A protein surface made largely of loops poses an awkward chemical problem. Exposed backbone groups need hydrogen-bond partners, while the aromatic and aliphatic side chains among them favor cover from water, and charged residues sit close by. The site here, on a putative pyridoxamine 5'-phosphate oxidase domain-containing protein from Kocuria, has that mixed character, with two loops bordered by strands and a stretch of helix.

The target sequence is: MAGMTAENPYRDLTRDEMWQLLDDEPFGRLAVQAGGFVDIFPVNFVVHGKKLWFRTAPGSKLAALTVNDQVAFEADHRDEDRLRVSSVVLQGRARRVDDAQERELAESLGLRTWVRSFKPVFVVIEPDQIHGRSFPVGPADDSEDDDQD

The starting binder is an antibody Fv: VH: QVQLQESGPGLVKPSETLSLTCTVSGGSISDQYWSWIRQPPGKGLEWIGYIVVNFLEAYNPSLKSRVTISVDTAKNQFSLNLNSVTAADTAVYYCARLRIEEKGGDYVFVGFDVWGQGTPVTVSS VL: DIVMTQSPLSLPVTPGEPASMSCRSSQSLLLAPDLYLLDWYLQKPGQSPQLLIYLASDRASGVSDRFSGSGSGTNFTLKISRVEAEDVGVYYCMQSLELPLTFGPGTKVDIK

Binder residues carry HC or LC for heavy or light chain, and residues without a prefix belong to the target. Numbering runs sequentially along each chain. All structures and binding effects here are computed rather than measured, so they may be mistaken. Each candidate is built on the best design so far, called the reference, and compared with it.

HC G105F is predicted to strengthen binding to the target. The glycine, in CDR-H3, only grazes N44 and R55, whereas phenylalanine lies against the strand residues F27, P42, V43 and N44. Covering this largely nonpolar patch plausibly outweighs the loss of a salt bridge between HC D106 and R55. Meanwhile, W114 trades its contact with LC L31 for one with HC Y107. This candidate becomes the reference.

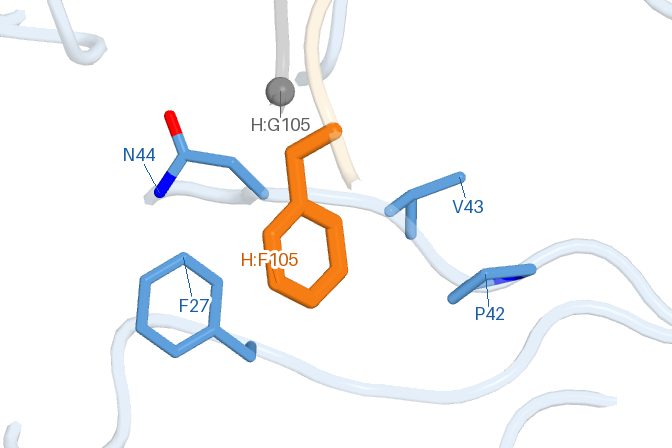
HC G105F beside F27, P42, V43 and N44, with the old side chain gray, the new one orange and target residues blue. The close-ups each come from a single predicted structure, whose polar contacts are dashed; the text follows the consensus of the predictions, so the two can differ.

The HC D106G variant is expected to lose a great deal of affinity. In the reference, this aspartate merely brushes T113, yet with glycine the model finds no reliable placement for the binder. The contacts do not explain so large an effect, though glycine may make CDR-H3 too flexible. The aspartate stays.

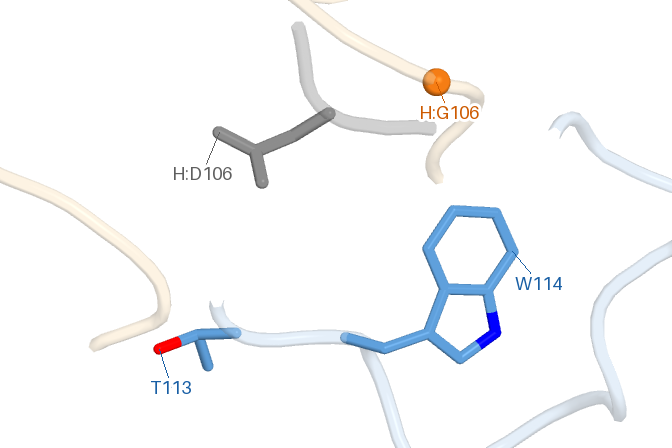
HC D106G, overlaid on the reference pose, near T113 and W114.

Relative to the reference, HC F105Y makes the modelled interaction neither appreciably stronger nor weaker. Tyrosine covers the same strand residues as phenylalanine, the HC D106 salt bridge returns, and W114 switches back to LC L31. The ring seems to be what this patch rewards, with the hydroxyl simply tolerated. The reference keeps phenylalanine.

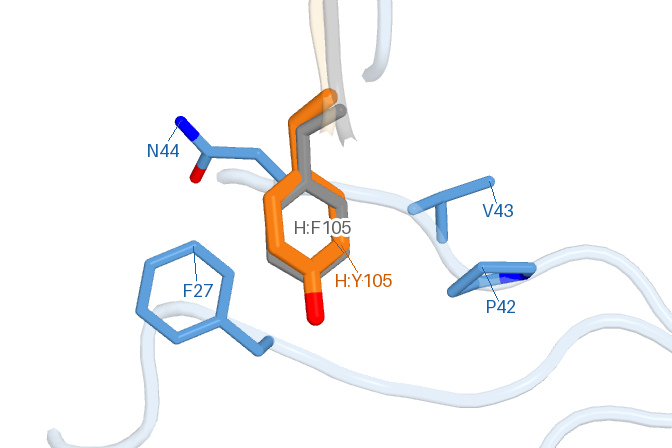
HC F105Y with F27, P42, V43 and N44.

Against the reference, HC Y107D likely loses on predicted binding, and by a wide margin. This CDR-H3 tyrosine hydrogen-bonds to T56 and nestles among T56, A57, S60, W114 and F118. Aspartate reaches only A57, bonding to its backbone. A small charged group probably cannot replace the broad ring, even with the salt bridge to R55 restored next door.

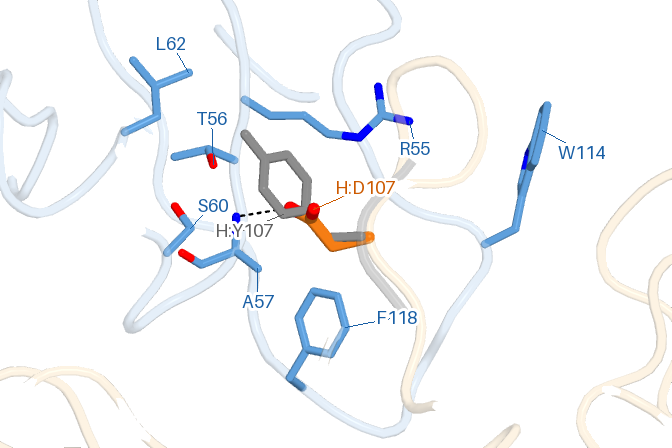
HC Y107D among T56, A57, S60, W114 and F118.

With HC F109Y, the prediction is that the binder may well hold the target far less avidly. The phenylalanine, also in CDR-H3, rests on S117 and F118, while the tyrosine candidate has no dependable bound structure. The only addition is a hydroxyl, which suggests that this spot lacks either room or a polar partner for it.

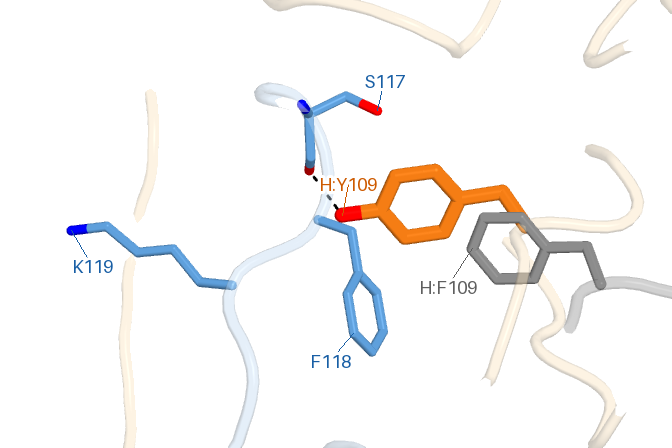
HC F109Y near S117, F118 and K119.

HC F109I sharply weakens computed binding. Once again the ring against S117 and F118 is replaced, and the complex cannot be modelled with confidence. Isoleucine is nonpolar but shorter and branched, so hydrophobicity alone appears insufficient here.

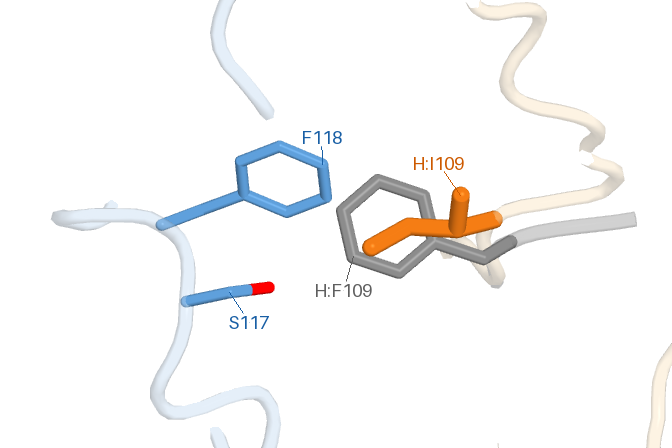
HC F109I beside S117 and F118.

The HC Y107L variant is predicted to give up much of the reference's affinity. Leucine still touches A57, S60 and F118, but loses W114 and all contact with T56, including the hydrogen bond. Nearby, HC F105 slips off N44. An aliphatic side chain seems to do only part of the tyrosine's job, and a new backbone hydrogen bond between HC E57 and K119 does not rescue it.

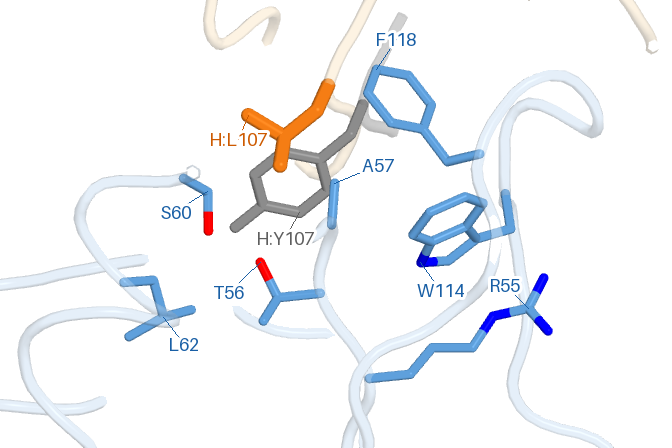
HC Y107L with T56, A57, S60, W114 and F118.

Relative to the reference, HC F109Q makes the predicted interaction weaker. Glutamine leaves S117 and only skims F118, and HC Y50 loses its hydrogen bond to the S117 backbone. New backbone hydrogen bonds join HC Q32 to G59 and HC N54 to R96, which may explain why the drop is milder than with tyrosine or isoleucine.

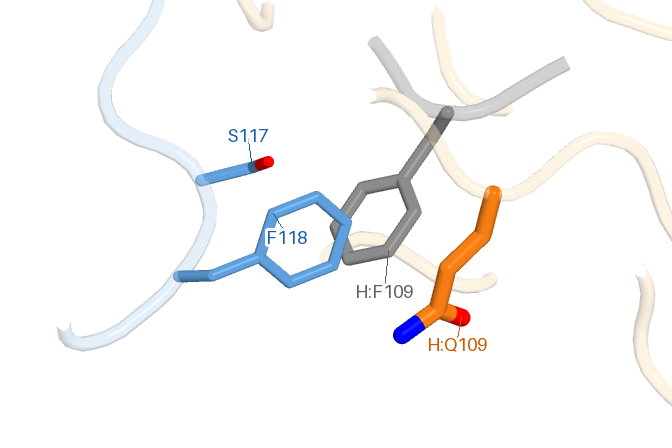
HC F109Q next to S117 and F118.

Against the reference, LC S96I likely loses heavily on computed binding. This CDR-L3 serine makes a backbone hydrogen bond to S117, and with isoleucine no convincing bound arrangement emerges. Isoleucine could in principle make the same bond, so the cause may be indirect: its bulky, branched side chain could distort the loop that presents the backbone.

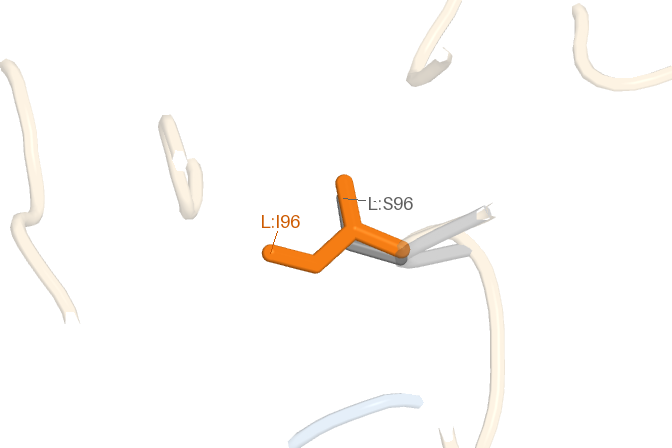
LC S96I, overlaid on the reference pose.

With HC F55H + LC L99Y, the binder may well bind less avidly, according to the model. In CDR-H2, the phenylalanine lies against P58, A63, R96 and V121. Histidine keeps P58 and hydrogen-bonds to R96, but lets go of A63 and V121. The CDR-L3 tyrosine preserves the leucine's contacts with R116 and S117. Lost nonpolar packing is a reasonable suspect, although neither mutation is tested alone.

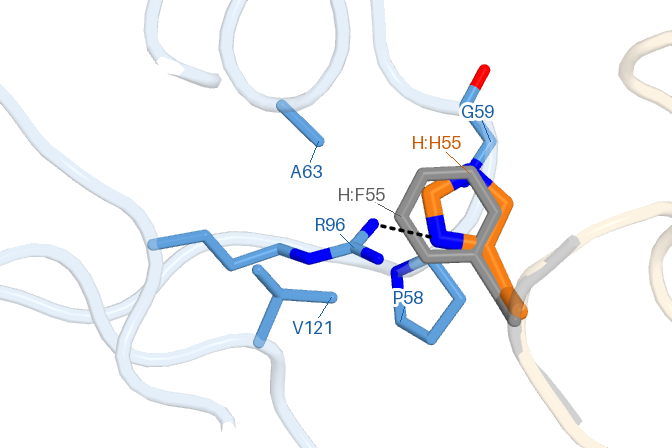
HC F55H among P58, A63, R96 and V121.

HC I100L + HC Y107D weakens predicted binding. Within CDR-H3, the leucine meets A57 and F118 where isoleucine touched S60. The aspartate again gives up T56 and bonds to the A57 backbone, this time also reaching F118, and HC E102 gains a salt bridge with K61. The loss is smaller than for HC Y107D alone, so leucine may partly compensate, but neither mutation is kept.

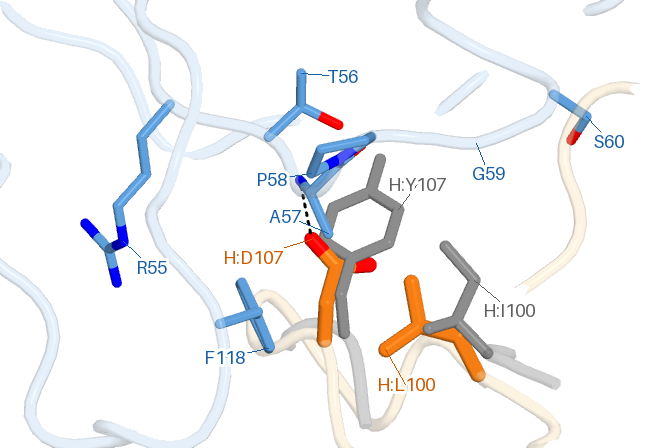
HC I100L + HC Y107D with T56, A57, S60 and F118.

The LC A32P variant is expected to gain affinity for the target. The alanine in CDR-L1 has no lasting target contact, while proline settles against W114. LC L31 joins it there as HC Y107 lets go, and the HC D106 salt bridge with R55 returns. Proline rings often pair well with aromatic faces, and the restricted backbone may also steady the loop. This candidate, which also carries HC G105F, is the new reference.

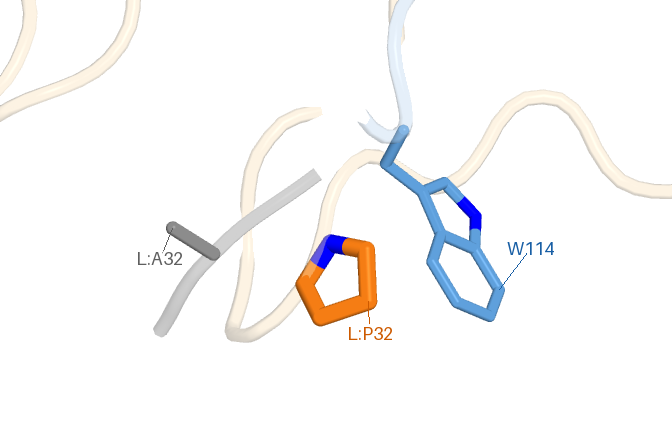
LC A32P beside W114.

Relative to that reference, HC F55Y + HC L56N makes the modelled interaction stronger. Tyrosine retains the packing against P58, A63, R96 and V121 and adds a hydrogen bond to R96, a combination histidine did not manage. Its CDR-H2 neighbor, now asparagine, releases P58 but stays against K119, where a polar side chain may be comfortable. Either mutation or both could be responsible, and both pass into the reference.

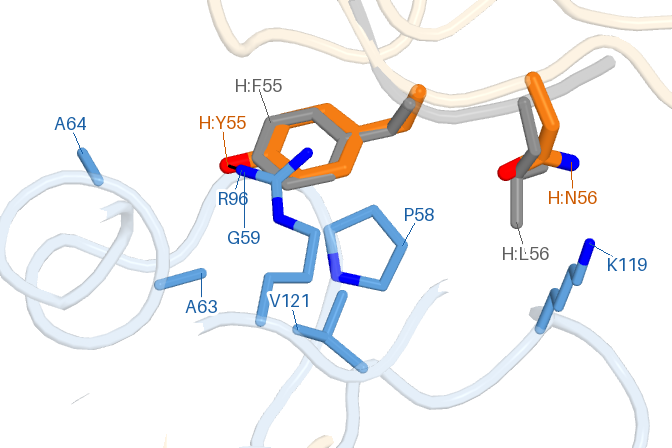
HC F55Y + HC L56N with P58, A63, R96, K119 and V121.

Against the updated reference, HC F109S likely falls far behind on predicted binding. Serine hardly reaches S117 and F118, on which the phenylalanine rests. HC Y33 and HC Y50 pick up contact with F118 but lose their hydrogen bonds to the backbones of P58 and S117, respectively, with HC Y50 bonding to K119 instead. Removing the ring seems to unsettle the surrounding interface.

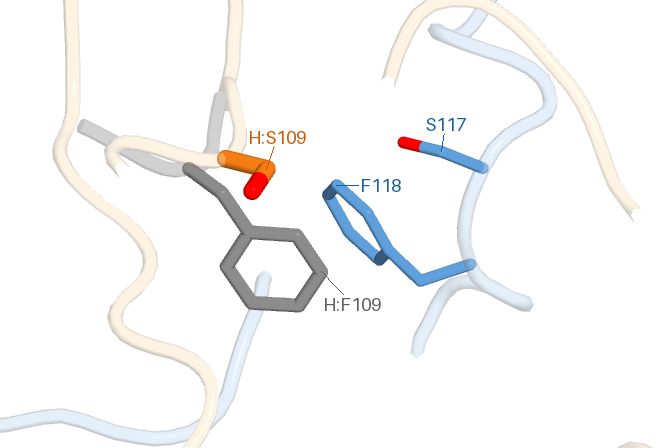
HC F109S near S117 and F118.

With HC F109I, now tried on this later reference, the binder is again expected to bind much less avidly. This time the contacts can be read: isoleucine keeps S117 but misses F118, which HC Y33 touches instead. That supports the idea that phenylalanine's flat shape and reach toward F118 matter.

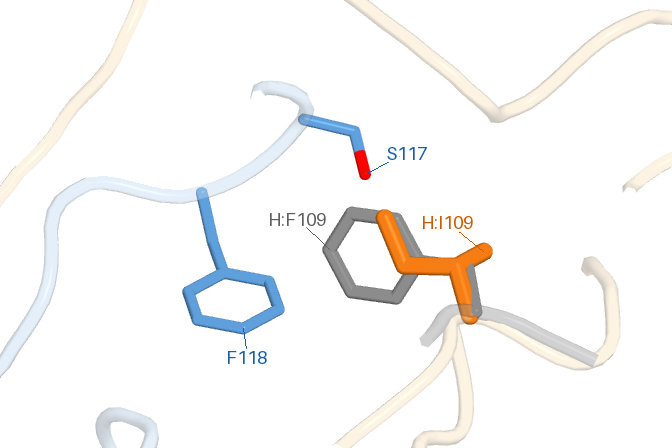
HC F109I with S117 and F118.

HC Y55I + HC Y107F greatly weakens computed binding. Isoleucine holds only P58, abandoning A63, R96 and V121. Phenylalanine keeps A57, S60 and F118 but, lacking the hydroxyl, loses T56. The backbone hydrogen bond between LC L99 and R116 also disappears. Both mutations remove plausible anchors, so the cost cannot be assigned to either one.

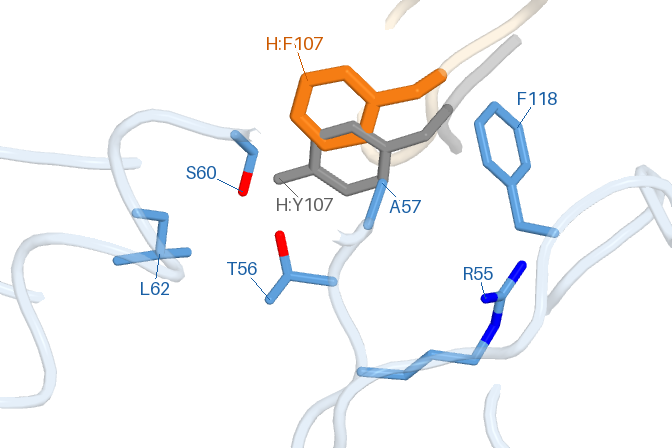
HC Y107F among T56, A57, S60 and F118.

The HC D31G + HC Y55F variant is predicted to keep roughly the affinity of the reference. The CDR-H1 position makes only glancing contact with G59 before and after. Phenylalanine preserves the tyrosine's packing and loses its hydrogen bond to R96, while HC N54 gains a backbone bond to that arginine. The hydroxyl thus looks dispensable, unless the glycine masks a cost. The reference stands.

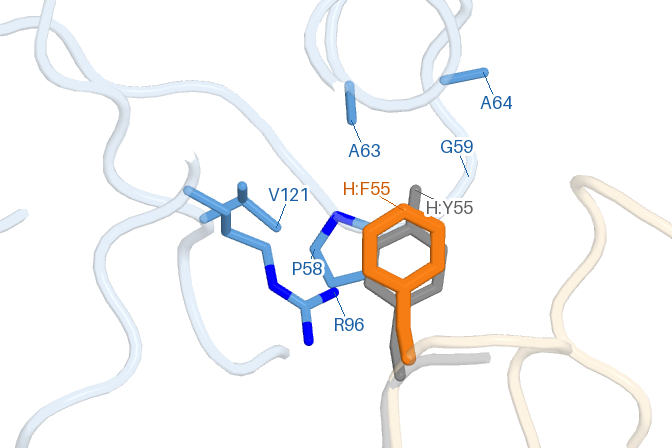
HC Y55F beside P58, A63, R96 and V121.

The best design overall carries HC F55Y + HC L56N + HC G105F + LC A32P. It is predicted to bind far better than the starting antibody, and its interface is modelled with confidence.

Its sequence is: VH: QVQLQESGPGLVKPSETLSLTCTVSGGSISDQYWSWIRQPPGKGLEWIGYIVVNYNEAYNPSLKSRVTISVDTAKNQFSLNLNSVTAADTAVYYCARLRIEEKGFDYVFVGFDVWGQGTPVTVSS VL: DIVMTQSPLSLPVTPGEPASMSCRSSQSLLLPPDLYLLDWYLQKPGQSPQLLIYLASDRASGVSDRFSGSGSGTNFTLKISRVEAEDVGVYYCMQSLELPLTFGPGTKVDIK

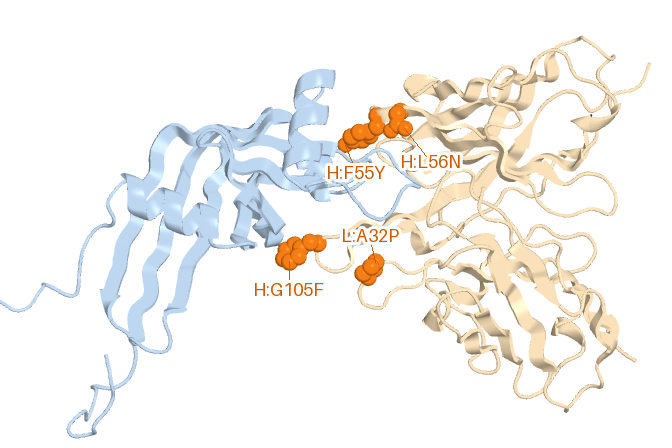
The final complex, with the target pale blue, the binder pale orange and side chains that differ from the start shown as orange spheres.

For this target, the predictions favor an interface built around aromatic side chains in CDR-H3. HC 105 does well with phenylalanine or tyrosine over F27, P42, V43 and N44. HC 107 favors tyrosine, which combines broad packing with a hydrogen bond to T56. HC 109 calls for phenylalanine against S117 and F118, since tyrosine, isoleucine, glutamine and serine all fall short.

Around that core, the models favor phenylalanine or tyrosine at HC 55 to span P58, A63, R96 and V121, accept asparagine at HC 56, and prefer proline to alanine at LC 32 beside W114. The best design also keeps the hydrogen bonds from HC Y33 and HC Y50 to the target backbone, and those from the CDR-L3 backbone to R116 and S117. The changes to avoid are glycine at HC 106, a bulky branched residue such as isoleucine at LC 96, and any exchange of a well-seated ring for a smaller side chain, even one that offers a hydrogen bond of its own.